# Mutations in an antibody Fv modelled against UPF0235 protein Ctha_0036

Target, bacterial UPF0235 protein Ctha_0036: MISCSEKNGAVDFSVRLQPRASKNEIVGEYDGALKIRIAAPPVENAANKACIEFLAKTFGIAKSQVEILSGDTSRNKLIRIYGIDKTTLLAKFYSKS

Starting Fv, with heavy (H:) and light (L:) chains each numbered sequentially: VH: EVQLVESGGGLIQPGGSLRLSCAASGFTISDYWMSWVRQAPGKGLEWVSVIQVVGFTKYADSVKGRFTISRDNSKNTLYLQMSSLRAEDTAVYYCARFGDGDDNYWGQGTMVTVSS VL: DIQMTQSPFTLSASVGDRVTITCRASQSVRKILNWYQQKPGKAPKLLIYAASNLASGVPSRFSGSESGTDFTLTISSLQPEDFATYYCQQMARPPFTFGQGTKVEIK

The predicted pose of the binder on its target:
């Protein structure tokens, strides 16, 4: 199960990016982190921008509600999403397709 | 192009019920958080309610227990079911999708008047 | 709930004036704050998102800034089309509350 915590009206969770993918997609979890394929080069600005955009689209929220708290230069990132709670986060990742 | 069109406003007596509709085009409403915002005549904007992508809902305290936000994804339509209406619910009601830059959309609004 | 306290409520100004409107959040919203312009009979129009970013098609005379929980909308040289009511809105968490509004009137 994805490890996450609620803080000040936001939810923090870890992401592991896999760049150079053919499309953006959630591919599972690993060690409490959400594993995401990103259709972007493995350079900091492109991968980070694509990650923010993908998460915003996934949750149907504004890009400004998604923040990278740490890991700007790393495939392992701590993400904060404002305006949702832990229940909303887990429901999205464990809902049936 | 994205459009939001509200309908269902009108004159209603205190204690009555009314359902507002917001027909969306140019995007799939179930992919986004959708909100209702109201504005009483001559007054400011008041956020009313949101429905999240996974279906969870939140409400302003002023309407909690009386209003229900919902959607029909097959009709791409957002609803606000209003009950136990009061004079202070008199307002123009907007549906909105809040986003950054050019992804922030509002409908034209529909007027609800609660009066004897 | 996060309360947004906007000031002034009404502002009289002339074309060409520099106009400053402030909005204070009752607790941290980081930078997740929008500014809207509304003209009579119209829906609000987004001007500024994430405290300081101009929305598409918004003239560069509009700018936004923040310091802690204080947010400022500035119009560097007021134009005739800028006479309107302005609202801030926090998007950090529901309820996504608005400020009370600032009506900018012709002097």
């Amino acid at each position: 199960m994805i490890s996450c915590s609620e803080k000040n009206g936001a939810v923090d969770f870890s992401v592991r990016l896999q760049p150079r993918a053919s499309k953006n997609e959630i591919v599972g979890e690993y060690d409490g982190a959400l594993k995401i394929r990103i259709a972007a080069p493995p350079v900091e600005n492109a991968a980070n921008k694509a990650c923010i955009e993908f998460l915003a689209k996934t949750f149907g929220i504004a890009k400004s509600q998604v923040e990278i708290l740490s890991g700007d230069t790393s495939r392992n990132k701590l993400i904060r999403i404002y305006g949702i709670d832990k229940t909303t986060l887990l429901a999205k990742f464990y809902s049936k397709s | 192009e994205v459009q939001l069109v509200e309908s269902g406003g009108g004159l209603i007596q205190p204690g009555g019920s009314l359902r507002l509709s917001c027909a969306a085009s140019g995007f799939t409403i179930s992919d986004y958080w959708m909100s209702w915002v109201r504005q009483a005549p001559g007054k400011g904007l008041e956020w009313v309610s949101v429905i999240q992508v996974v279906g969870f809902t939140k409400y302003a305290d002023s309407v909690k227990g009386r209003f229900t936000i919902s959607r029909d994804n097959s009709k791409n339509t957002l609803y606000l079911q209003m009950s136990s209406l009061r004079a202070e619910d008199t307002a123009v009601y907007y549906c909105a999708r809040f986003g950054d830059g050019d992804d922030n959309y509002w409908g034209q609004g529909t007027m609800v008047t609660v009066s004897s | 709930d996060i309360q947004m306290t906007q000031s002034p409520f009404t502002l009289s100004a002339s074309v060409g004036d520099r106009v400053t409107i402030t909005c204070r959040a009752s607790q941290s919203v980081r930078k997740i704050l929008n500014w809207y312009q509304q003209k009579p009979g119209k829906a609000p129009k987004l001007l500024i998102y994430a405290a300081s970013n101009l929305a598409s098609g918004v003239p560069s005379r509009f700018s936004g800034s923040e310091s802690g929980t204080d947010f400022t909308l500035t119009i560097s040289s007021l134009q005739p089309e800028d006479f309107a009511t302005y609202y801030c809105q926090q998007m950090a968490r529901p309820p996504f509350t608005f400020g009370q509004g600032t009506k900018v009137e012709i002097k």

All structures and outcomes here are computed predictions, not experimental measurements.

## Trial 1: H:tyrosine 32 to asparagine

The H:Asn32 form is predicted to perform worse against the target than the starting design, which remains the running best. Neither has a reliable modelled placement, so contacts cannot explain the cost of this CDR-H1 mutation.

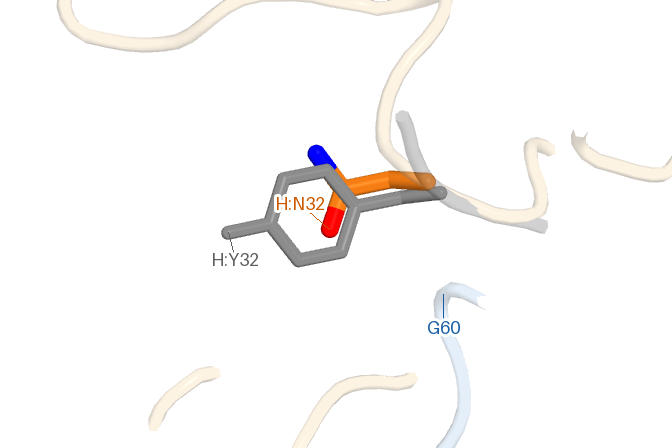
H:tyrosine 32 to asparagine beside target Gly60, with the old side chain gray, the new one orange and the target blue. Here and below, any dashes link polar atoms that lie close in one sampled model; the discussion ignores those that don't recur across predictions.

## Trial 2: H:valine 53 to arginine

With arginine replacing H:Val53 in CDR-H2, predicted affinity falls, and valine stays. A small hydrophobic side chain becomes long and charged, but the binding geometry is too uncertain to show why that hurts.

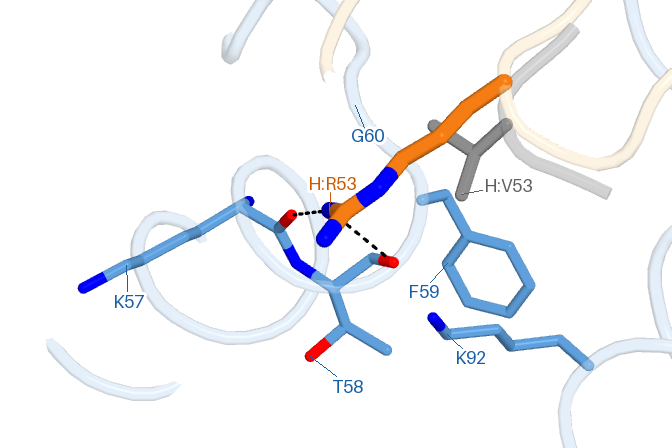
H:valine 53 to arginine, with target Lys57, Thr58, Phe59, Gly60 and Lys92.

## Trial 3: L:arginine 93 to aspartate

According to the model, replacing L:Arg93 with aspartate likely diminishes binding. This CDR-L3 charge reversal is dropped; neither form docks convincingly enough to suggest a cause.

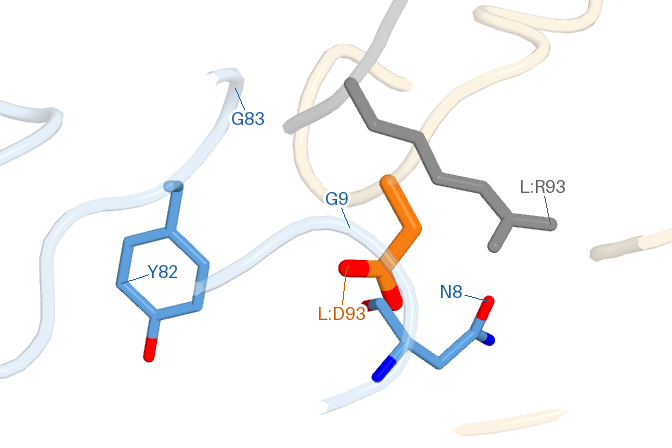
L:arginine 93 to aspartate, with target Asn8, Gly9, Tyr82 and Gly83.

## Trial 4: L:proline 94 to leucine

The predicted effect of leucine in place of L:Pro94 is to strengthen binding greatly, making this the running best. The Fv now has a credible placement, although the new CDR-L3 leucine only grazes target Gly83. So slight a contact hardly explains the gain. Removing proline's backbone constraint may instead let the loop fit the target.

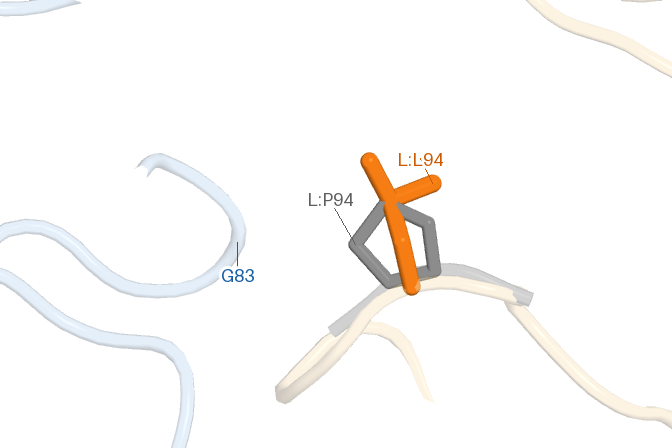
L:proline 94 to leucine, with target Gly83.

## Trial 5: L:methionine 91 to phenylalanine

Computed affinity after mutating L:Met91 to phenylalanine stands about level with that of the running best. In CDR-L3, methionine skims target Ala62, Gln65 and Tyr82, whereas the ring rests against Ala62 and Gln65. H:Trp33, L:Arg30 and L:Ile32 also gain packing with target Gly83, Glu67 and Ser64, respectively. The added contact brings no evident benefit, and methionine stays.

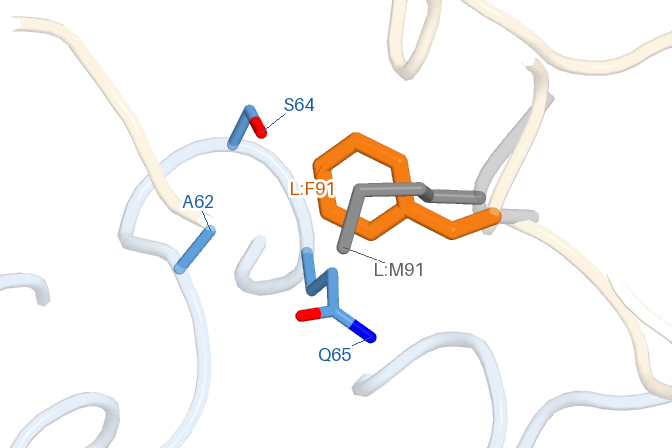
L:methionine 91 to phenylalanine, with target Ala62, Ser64 and Gln65.

## Trial 6: H:tryptophan 33 to glutamine

The H:Gln33 variant, modelled with the target, appears a much stronger binder and becomes the running best. Both CDR-H1 residues form a backbone-to-backbone hydrogen bond with target Gly60 and lie against Ile61. Glutamine gives up tryptophan's hydrogen bond to the target Phe59 backbone and its contact with Ile84.

Elsewhere, H:Val54 now meets target Thr88, L:Phe96 meets target Gly83, and L:Met91 gains a backbone hydrogen bond to target Gln65. Removing the bulky indole plausibly lets the other loops settle closer.

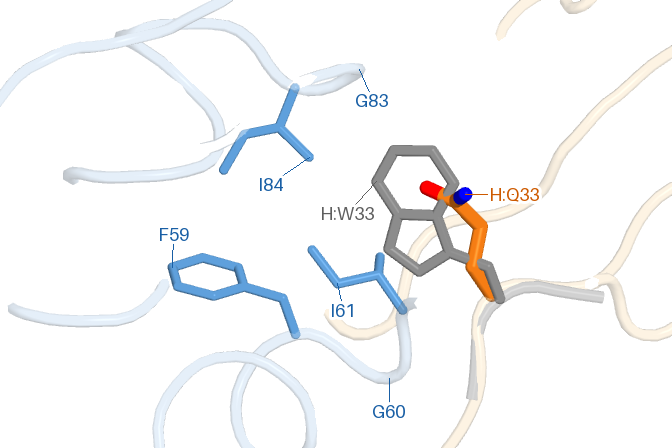
H:tryptophan 33 to glutamine, with target Phe59, Gly60, Ile61, Gly83 and Ile84.

## Trial 7: L:methionine 91 to phenylalanine

With H:Gln33 present, the L:Phe91 form is predicted to perform on a par with the running best. It preserves the packing and backbone hydrogen bond to target Gln65 and adds contact with target Ala62. L:Arg30 gains packing against target Glu67, but H:Asp100 loses its own against Ala62. These shifts may cancel, and methionine is retained.

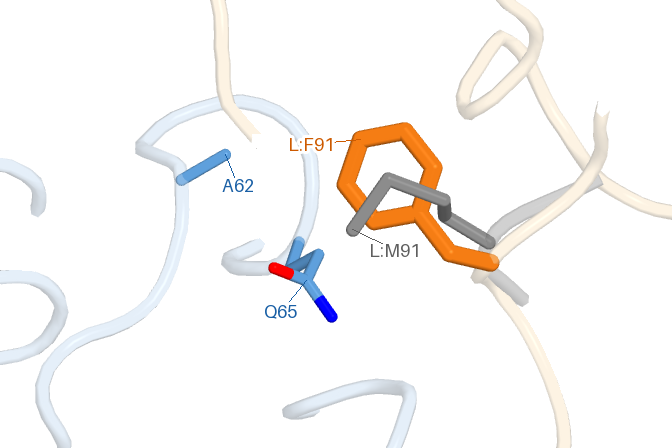
L:methionine 91 to phenylalanine, with target Ala62 and Gln65.

## Trial 8: L:arginine 30 to glutamate, L:leucine 94 to tyrosine, L:phenylalanine 96 to leucine

With L:Glu30, L:Tyr94 and L:Leu96 together, predicted affinity falls sharply, and all are discarded. Previously, L:Arg30 in CDR-L1 forms a salt bridge with target Glu67 and both hydrogen-bonds to and leans on target Tyr82. In CDR-L3, L:Phe96 covers target Gly83, which L:Leu94 brushes. The variant cannot be placed reliably. Repulsion between the new glutamate and target Glu67 is plausible, but no mutation is tested alone.

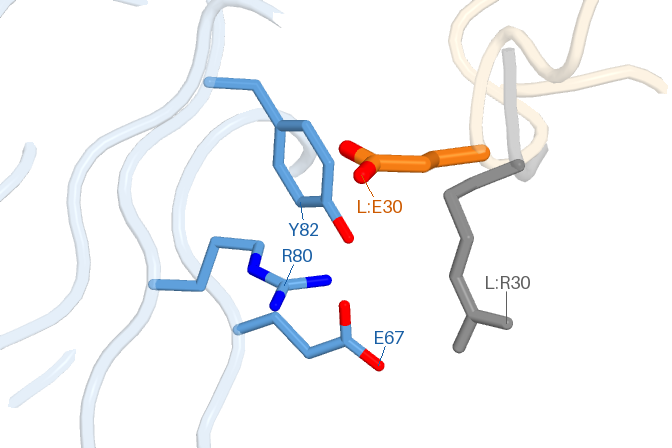
L:arginine 30 to glutamate, overlaid on the earlier design's pose, with target Glu67, Arg80 and Tyr82.

## Trial 9: H:glutamine 33 to proline, L:isoleucine 32 to tryptophan, L:arginine 93 to glutamine

The model indicates that combining H:Pro33, L:Trp32 and L:Gln93 likely diminishes binding severely, so none is kept. In the running best, H:Gln33 bonds to the target Gly60 backbone, and L:Ile32 in CDR-L1 sits against target Gln65 and Tyr82. L:Arg93 lies along target Asn8 and Gly9, hydrogen-bonding to the Asn8 backbone.

No dependable complex emerges for the variant. Proline lacks a backbone NH, tryptophan may crowd its site, and glutamine has less reach than arginine; any could contribute.

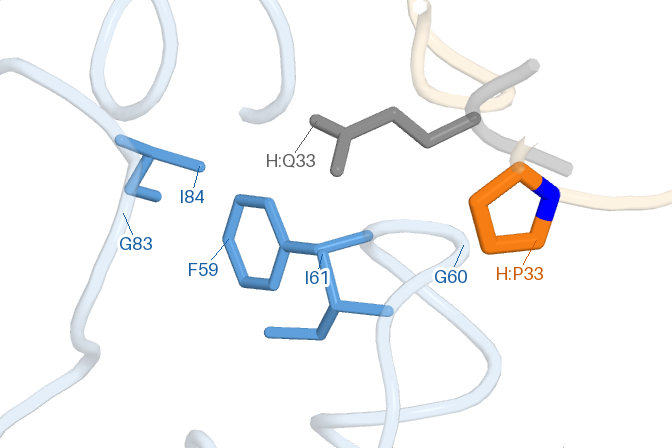
H:glutamine 33 to proline, with target Phe59, Gly60, Ile61, Gly83 and Ile84.

## Trial 10: H:glutamine 52 to arginine

The computed effect of arginine replacing H:Gln52 is to weaken binding greatly. The CDR-H2 glutamine hydrogen-bonds to target Thr88, whereas with arginine the whole placement becomes uncertain. The site may lack room for a longer, charged side chain. Glutamine stays.

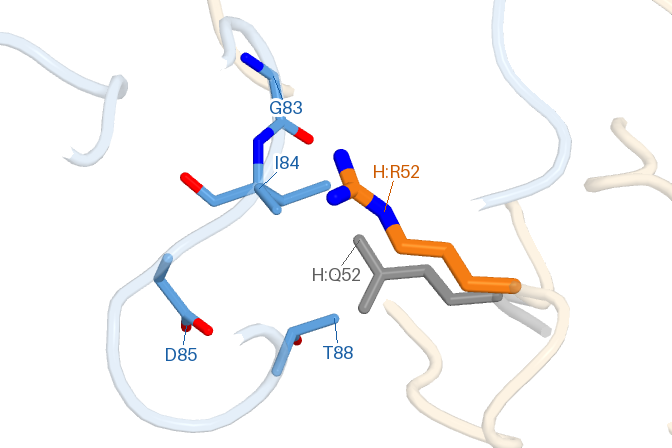
H:glutamine 52 to arginine, overlaid on the earlier design's pose, with target Gly83, Ile84, Asp85 and Thr88.

## Trial 11: H:tyrosine 32 to phenylalanine

Predicted affinity with phenylalanine replacing H:Tyr32 stands roughly level with that of the running best, which is retained. Both rings lie against target Gly60, suggesting that the hydroxyl contributes little.

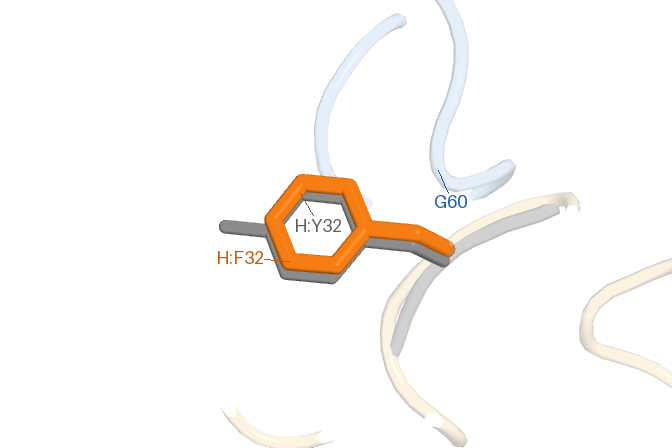
H:tyrosine 32 to phenylalanine, with target Gly60.

## Trial 12: H:tyrosine 32 to serine

The H:Ser32 variant, modelled in complex, seems a weaker binder and is dropped. Serine scarcely reaches target Gly60, which tyrosine covers. H:Asp100 gains contact with target Lys63, while L:Arg93 loses its hydrogen bond to the target Asn8 backbone. Together with the asparagine result, this suggests that small polar residues cover the glycine poorly.

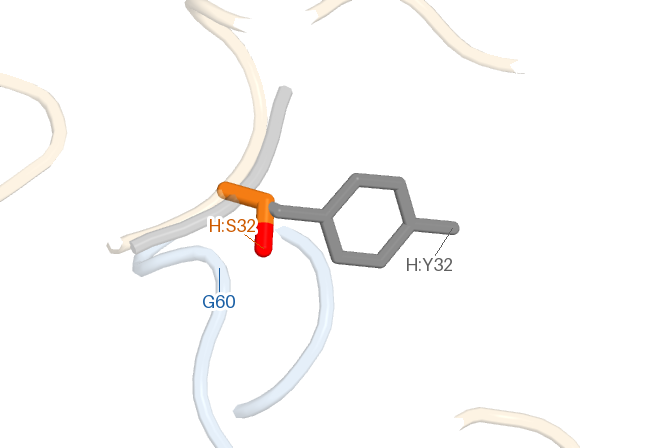
H:tyrosine 32 to serine, with target Gly60.

## Trial 13: H:glutamine 33 to phenylalanine

The H:Phe33 form is expected to perform about as well as the running best, and glutamine stays. Phenylalanine keeps the backbone bond to target Gly60 and the Ile61 contact, adding packing with target Phe59 and Ile84, while H:Val54 loses its packing against target Thr88. An aromatic ring is thus tolerated, pointing to size as tryptophan's likely drawback.

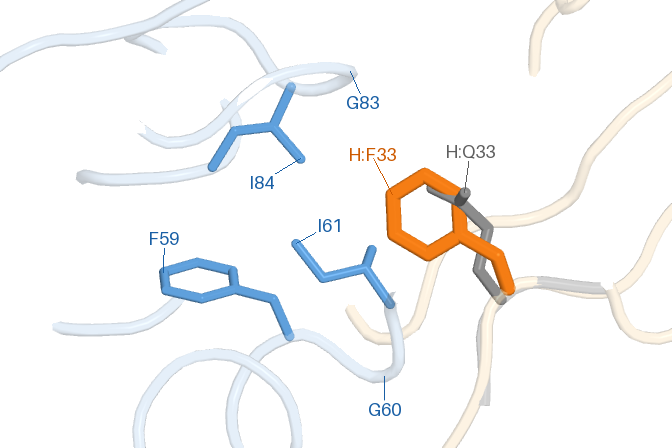
H:glutamine 33 to phenylalanine, with target Phe59, Gly60, Ile61, Gly83 and Ile84.

## Trial 14: H:aspartate 31 to asparagine, H:tyrosine 32 to leucine, L:leucine 94 to isoleucine

With H:Asn31, H:Leu32 and L:Ile94 together, predicted affinity rises, and this becomes the running best. In CDR-H1, H:Asp31 lightly touches target Lys57 and Gly60; asparagine extends that faint contact to target Thr58, Phe59 and Lys92. Like their predecessors, H:Leu32 covers target Gly60 and L:Ile94 grazes target Gly83.

H:Val53 gains packing against target Lys92, while target Thr88 loses its hydrogen bond with H:Gln52 and its packing with H:Val54. The heavy-chain loops may have resettled favorably, but no single mutation can be credited.

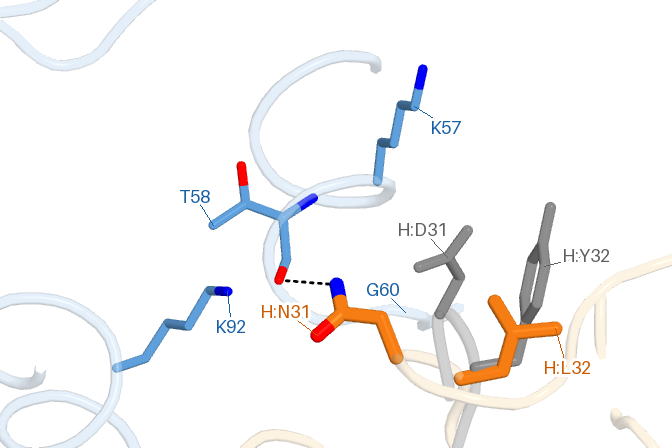
H:aspartate 31 to asparagine and H:tyrosine 32 to leucine, with target Lys57, Thr58, Gly60 and Lys92.

## Trial 15: L:alanine 50 to glycine

By the model's account, replacing L:Ala50 with glycine likely has little effect on binding. Either CDR-L2 residue only brushes target Ser64, so the methyl group appears dispensable. The running best is unchanged.

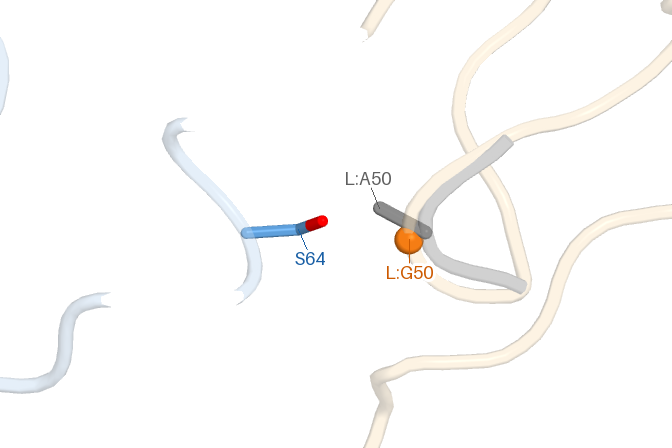
L:alanine 50 to glycine, with target Ser64.

## The resulting design and what the predictions favor

The overall best comes from trial 14 and is predicted to bind far better than the start, with a confidently modelled interface. Its new residues are H:Asn31, H:Leu32, H:Gln33 and L:Ile94.

Final sequence: VH: EVQLVESGGGLIQPGGSLRLSCAASGFTISNLQMSWVRQAPGKGLEWVSVIQVVGFTKYADSVKGRFTISRDNSKNTLYLQMSSLRAEDTAVYYCARFGDGDDNYWGQGTMVTVSS VL: DIQMTQSPFTLSASVGDRVTITCRASQSVRKILNWYQQKPGKAPKLLIYAASNLASGVPSRFSGSESGTDFTLTISSLQPEDFATYYCQQMARIPFTFGQGTKVEIK

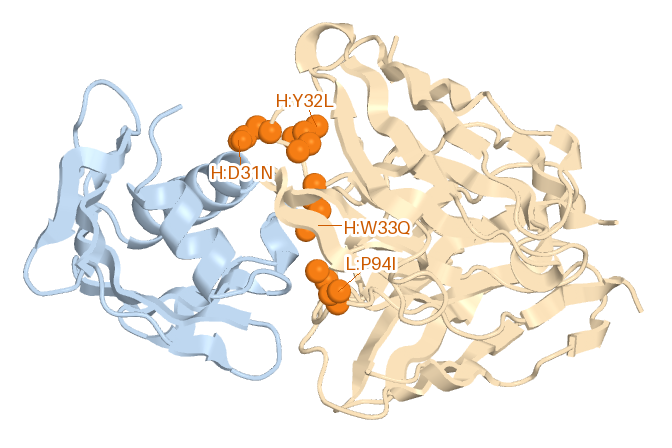
The whole final complex, with the target pale blue, the binder pale orange and side chains differing from the start as orange spheres.

The predictions favor a sizeable side chain with nonpolar surface at H:32, covering target Gly60. At H:33 they favor glutamine or phenylalanine against target Ile61, with the backbone bonded to Gly60. Leucine or isoleucine suits L:94, perhaps through loop shape.

In the final model, H:Val53, H:Val54 and H:Phe56 supply hydrophobic packing across target Phe59 and the helix bearing Thr87, Thr88, Ala91 and Lys92. L:Ile32 and L:Met91 meet target Gln65, L:Phe96 covers target Gly83, and L:Arg93 rests on target Asn8. Basic L:Arg30 and H:Lys58 pair with target Glu67 and Asp85, respectively. H:Gln52 hydrogen-bonds to the target Gly83 backbone, and H:Asp100 in CDR-H3 to target Ser64 and the Lys63 backbone. Several of these roles rest on modelled contacts alone.

The predictions disfavor small polar residues at H:32, tryptophan at H:33, arginine at H:52 and proline at L:94. Arginine at H:53 and aspartate at L:93 also fare worse, though only the uncertainly placed starting design is tested with them. Extra packing from phenylalanine at L:91 or H:33 brings no predicted gain.